Amino acid replacements in a minibinder against HypA

The target is the archaeal hydrogenase maturation factor HypA.

Target sequence: MHEVSVMADLIEAIKKELERYDVVSVKEVYLIVGKLTNLGSEQLEFAFEIMSKDSILDGSKLTIKEEEIEVRCSQCGYEGPVNNMDIGEESHFSVPILSCPKCGSAVIITAGKSCRVSSIDIEEAD

Starting binder, the initial reference: QLKNPPPTLYAEKDPNGVLLIFQFGGITAAGFAEDVSDEELKEVIEEMIKKLEKIDSEEAKEFIEFLKEILEEGPEYIKYLIFQ

All structures and binding effects described here are computer predictions rather than measurements.

Step 1. In a binder loop, Asn16 makes a backbone hydrogen bond to target His2 and rests against Val6. In the binder's third strand, Ala30 pairs its backbone with that of target Pro96. Is Asn16Gln + Ala30Leu worth synthesizing for tighter binding?

Result: No, it is predicted to bind far worse. The variant has no reliable placement on the target. Leucine may crowd the paired backbones, or glutamine may disturb the loop, but the two effects cannot be separated.

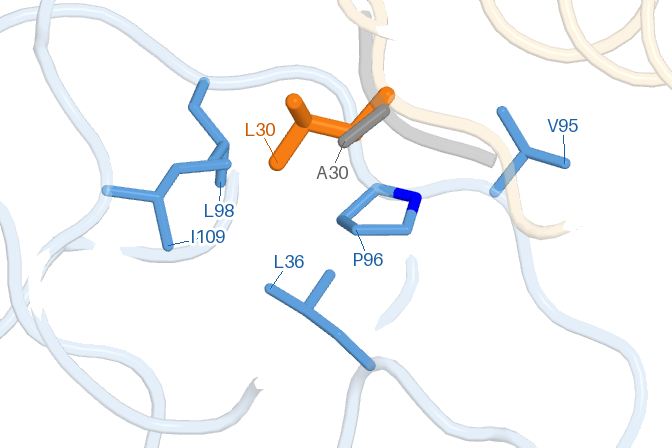
Ala30Leu, with the old binder side chain in gray, the new one in orange, and target residues including Val95, Pro96 and Leu98 in blue. The close-ups each come from a single predicted structure, whose polar contacts are dashed; the discussion ignores those that don't recur across predictions.

Step 2. Binder Phe32, in the third strand, lies against target Leu36 and Thr37, while binder Met48, in the first helix, touches target Val95. Is Phe32Tyr + Met48Lys predicted to be the better binder?

Result: No, predicted much worse, with no convincing bound arrangement. Both replacements bring polar groups to largely nonpolar contacts, where burying either could be costly.

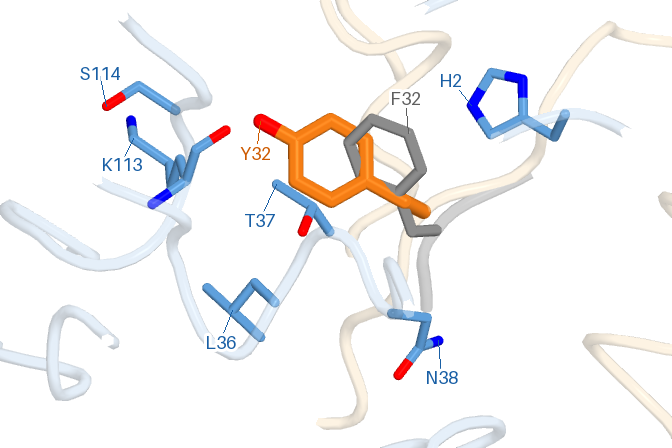
Phe32Tyr beside target Leu36, Thr37 and Asn38.

Step 3. Would binding be better or worse after Phe32Gln + Met48Phe, which alters the same contacts with target Leu36, Thr37 and Val95?

Result: Far worse, according to the prediction, and the binder's position is uncertain. Glutamine gives up the aromatic surface at position 32, and a rigid ring may not fit where flexible methionine does. Either could be responsible.

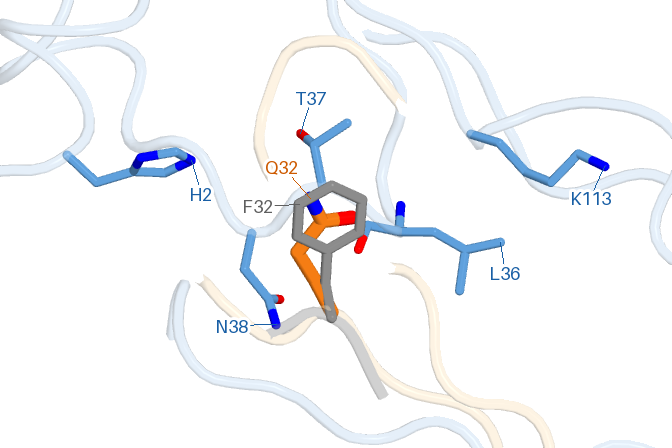
Phe32Gln with target Leu36, Thr37 and Asn38.

Step 4. Lys51, in the binder's first helix, leans on target Ile97. Is Lys51Leu worth making if the goal is tighter binding?

Result: No, it is expected to bind far more weakly, and no well-defined complex emerges. Although leucine looks like a natural partner for isoleucine, this site may need a flexible side chain with a polar tip.

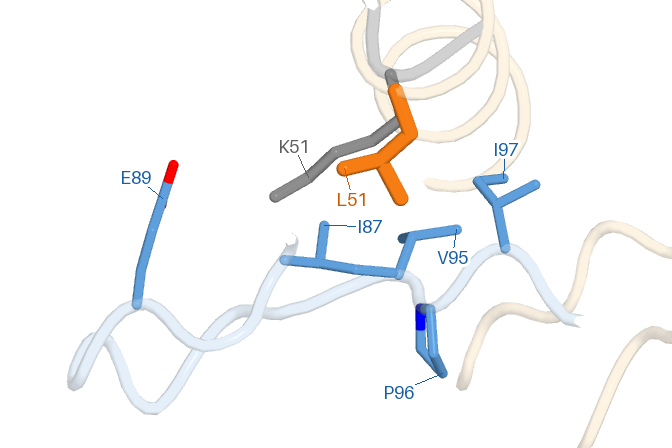
Lys51Leu near target Glu89, Val95 and Ile97.

Step 5. Glu12, in the binder's first strand, forms a salt bridge with target Lys113. Lys54, in its first helix, forms another with target Glu89. Is Glu12Tyr + Lys54Tyr predicted to improve on the reference?

Result: No, predicted far worse. The binder cannot be placed with confidence. Neutral tyrosines cannot keep either salt bridge, a plausible cause, though which loss matters more is unknown.

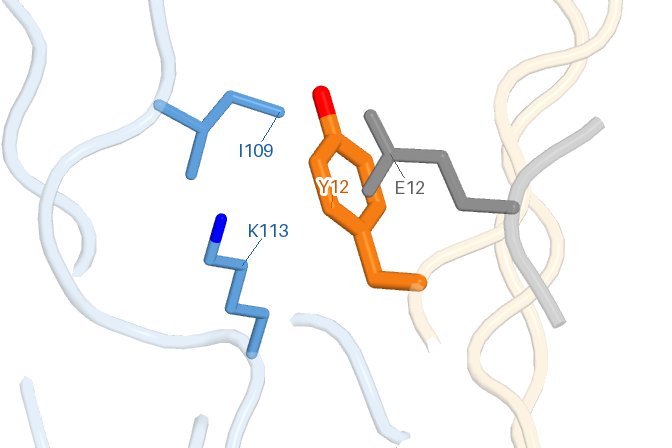
Glu12Tyr with target Ile109 and Lys113.

Step 6. Asp14, in the binder's first strand, only grazes target Lys113. Would the design bind better or worse after Asp14Glu?

Result: Better, as modelled, and this variant becomes the reference. Glu14 now rests against target Lys113. Its extra methylene group probably helps the same negative charge reach toward the lysine.

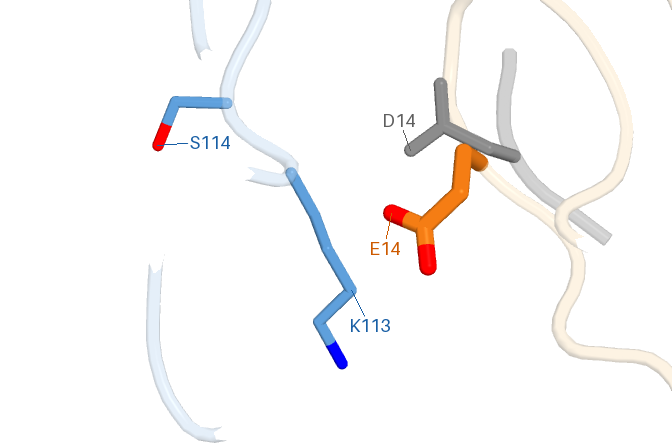
Asp14Glu beside target Lys113 and Ser114.

Step 7. Thr28, in the binder's third strand, pairs backbones with target Leu98, packs against that residue, and hydrogen bonds to the backbone of target Val107. Does Thr28Ile merit synthesis as a tighter binder?

Result: No, its predicted binding is much poorer, with no dependable docking arrangement. Isoleucine keeps threonine's branched shape but is larger and has no hydroxyl. That suggests the site depends on a small side chain able to hydrogen bond to the target backbone.

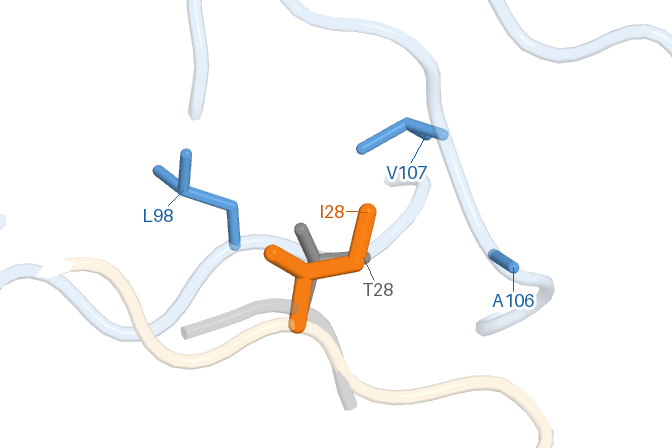
Thr28Ile among target Leu98, Ala106 and Val107.

Step 8. In the reference, binder Glu12 pairs with the charge of target Lys113, and binder Phe32 contacts target Thr37. Is Glu12Arg + Phe32Val predicted to be the better binder?

Result: No, predicted far worse, and the bound geometry is unresolved. Arginine may be repelled by the lysine, while valine may leave a gap where the ring sits.

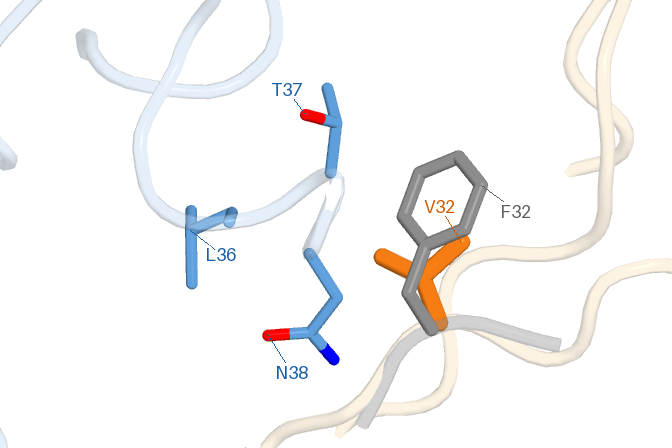
Phe32Val near target Leu36, Thr37 and Asn38.

Step 9. Along the binder's third strand, Ile27 just brushes target Ile97 and Leu98, and binder Gly31 hardly reaches target Val95. Would binding be better or worse after Ile27Leu + Gly31Ala?

Result: Better in the prediction, so both replacements join Glu14 in the reference. Leu27 settles against target Ile97, and Ala31 against target Val95. These modest changes seem to fill out the nonpolar contact, and alanine may also steady the strand, but neither can be credited alone.

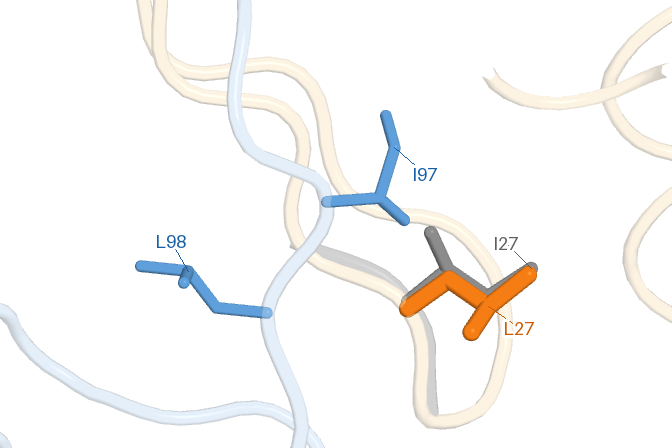
Ile27Leu with target Ile97 and Leu98.

Step 10. In this reference, binder Glu14 touches target Lys113 only lightly, while binder Leu27 lies against target Ile97. Is Glu14Gln + Leu27Pro worth synthesizing for tighter binding?

Result: No, it is computed to bind far worse and finds no clear seat on the target. Proline lacks a backbone amide hydrogen and could distort the strand beside binder Thr28. Losing the charge at position 14 may contribute too.

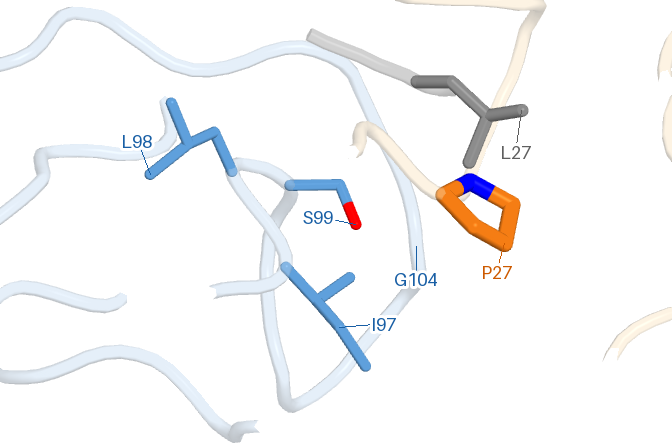
Leu27Pro beside target Ile97, Leu98 and Ser99.

Step 11. Glu34, in a binder loop, rests on target His2. Is Glu34Ser predicted to bind more tightly?

Result: No, predicted comparable, and the reference keeps Glu34. The shorter serine scarcely reaches target His2, which suggests that this particular contact contributes little.

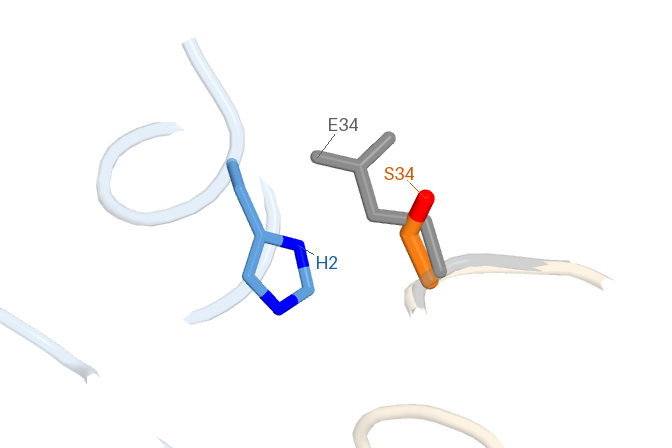
Glu34Ser next to target His2.

Step 12. Binder Asn16 makes a backbone hydrogen bond from its loop to target His2. Would the design bind better or worse after Asn16Phe?

Result: Far worse, as modelled. Phe16 contacts target Val6, Thr37 and Cys115, but the hydrogen bond to His2 is gone, the binder shifts, and its Phe32 loses contact with target Leu36. In this sequence, the ring appears to be accommodated at the expense of existing interactions.

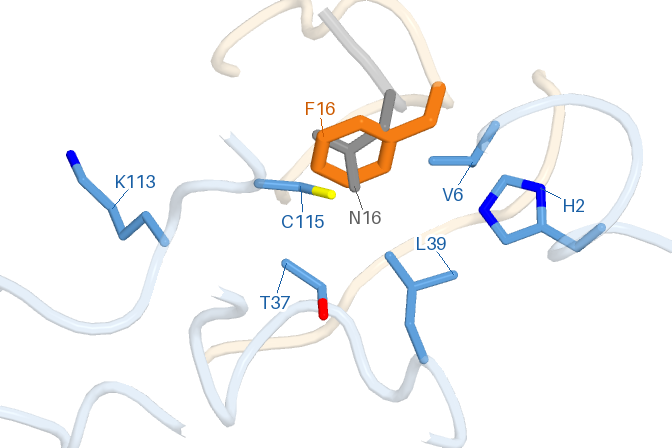
Asn16Phe among target His2, Val6, Thr37 and Cys115.

Step 13. In the third strand, binder Ala30 shares a backbone hydrogen bond with target Pro96, and binder Ala31 touches target Val95. Is Ala30Lys + Ala31Leu worth making to gain affinity?

Result: No, binding is expected to be much weaker, and no trustworthy complex is predicted. The chains run close together here, so there is probably too little room for one or both larger side chains.

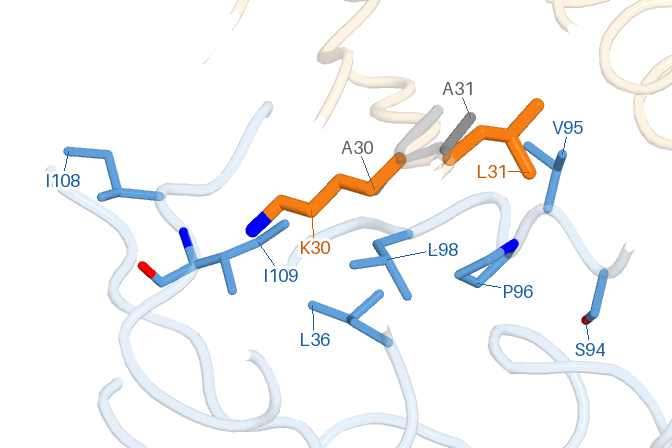
Ala30Lys + Ala31Leu with target Leu36, Val95, Pro96 and Leu98.

Step 14. Ala29, in the binder's third strand, skims target Val95, Pro96 and Ile97. Val44, in its first helix, has no consistent target contact. Is Ala29Gln + Val44Met predicted to be the better binder?

Result: No, predicted far worse, with the binder's placement in doubt. The sparse original contacts do not explain this. Added bulk might obstruct strand pairing or upset the binder's own packing.

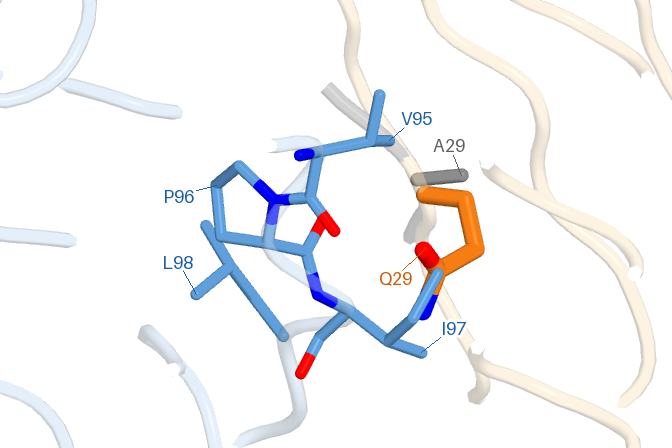
Ala29Gln near target Val95, Pro96 and Ile97.

Step 15. On the binder's first strand, Glu12 forms a salt bridge with target Lys113, which binder Glu14 also grazes. Would binding be better or worse after Glu12Asp + Glu14Asp?

Result: Much worse, by prediction. Asp12 keeps the salt bridge and Asp14 the light touch, but the binder moves, and target Leu36 now meets binder Leu19 instead of Phe32. The shorter acids may pull the binder out of position to reach the lysine, implying that length matters as well as charge.

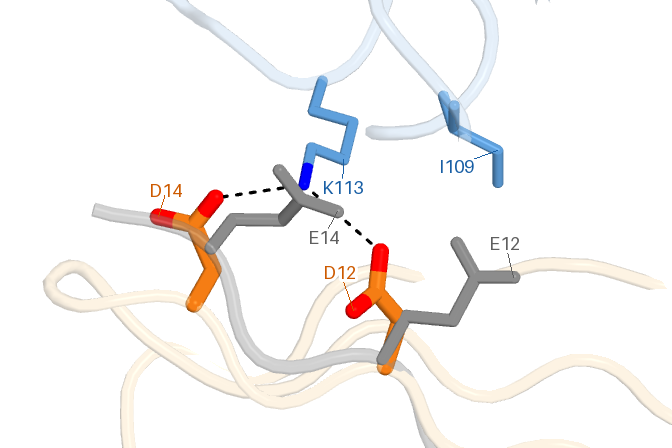
Glu12Asp + Glu14Asp with target Ile109 and Lys113.

Step 16. Lys51, in the binder's first helix, now lies against target Val95 and Ile97. Is Lys51Glu worth synthesizing for tighter binding?

Result: Probably not; predicted binding looks about the same, and Lys51 stays. Glu51 contacts target Ser94, Val95 and Ile97. Since leucine fares badly here in the starting design, a flexible, polar side chain seems to matter more than the sign of its charge.

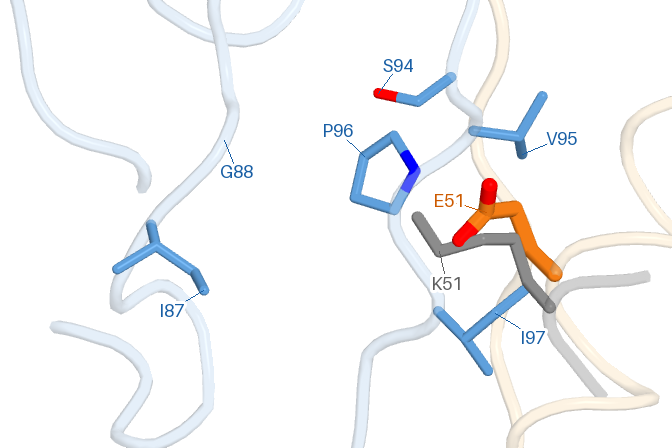
Lys51Glu beside target Ser94, Val95 and Ile97.

Step 17. Binder Asn16 has its backbone hydrogen bond to target His2, while Ala33, in the binder's third strand, makes no lasting target contact. Is Asn16Phe + Ala33Val predicted to be the better binder?

Result: Yes, predicted better, and both replacements enter the reference. Phe16 keeps the backbone hydrogen bond and nestles against target Val6, Asp9, Leu10 and Cys115. Binder Val33 and Glu40 gain contacts with target Phe93, and binder Met48 takes over from Lys51 in packing against target Val95.

Only Val33 distinguishes this variant from that of step 12, so it changes how Phe16 is tolerated, perhaps by holding the binder in an orientation that suits the ring. Whether Val33 would help without Phe16 is untested.

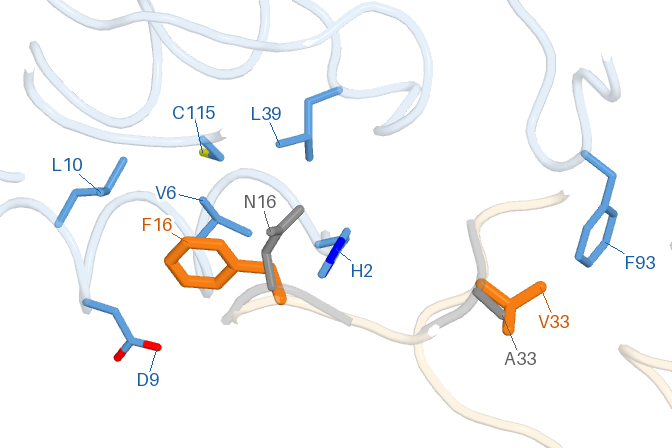
Asn16Phe + Ala33Val with target His2, Val6, Asp9, Leu10, Phe93 and Cys115.

Which design is best overall? It carries Asp14Glu + Asn16Phe + Ile27Leu + Gly31Ala + Ala33Val. It is predicted to bind far better than the starting design, and its interface is modelled with confidence.

Final binder sequence: QLKNPPPTLYAEKEPFGVLLIFQFGGLTAAAFVEDVSDEELKEVIEEMIKKLEKIDSEEAKEFIEFLKEILEEGPEYIKYLIFQ

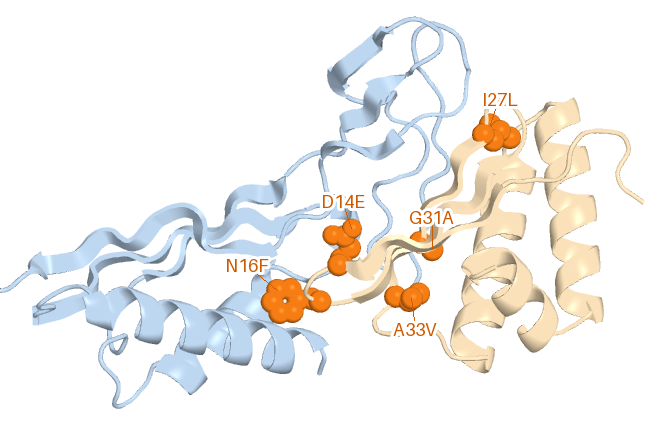
The whole final complex, with the target in pale blue, the binder in pale orange, and side chains that differ from the start as orange spheres.

What does this target want from a binder? The predictions favor a closely fitting third strand, with binder Thr28 and Ala30 pairing backbones with target Leu98 and Pro96, and polar binder Gln23 and Thr28 hydrogen bonding to the backbone of target Val107. They favor alanines at binder positions 29 to 31, flanked by nonpolar side chains: Leu27 for target Ile97, Phe32 for target Leu36 and Thr37, and Val33 for target Phe93.

Around that strand, they favor glutamates at binder positions 12 and 14, long enough to reach target Lys113, and phenylalanine at position 16 when Val33 accompanies it. The binder's first helix covers target Phe93, Val95 and Ile97, with nonpolar Met48 and Leu52 contributing and either lysine or glutamate tolerated at position 51. Binder position 34 accepts serine as well as glutamate.

The predictions argue against isoleucine at binder position 28, leucine at 51, Phe16 on its own, and shortening both acids at 12 and 14. With less certainty about individual causes, because the replacements come in pairs, they also argue against bulk at positions 29 to 31, proline at 27, and giving up Glu12, Phe32 or Met48.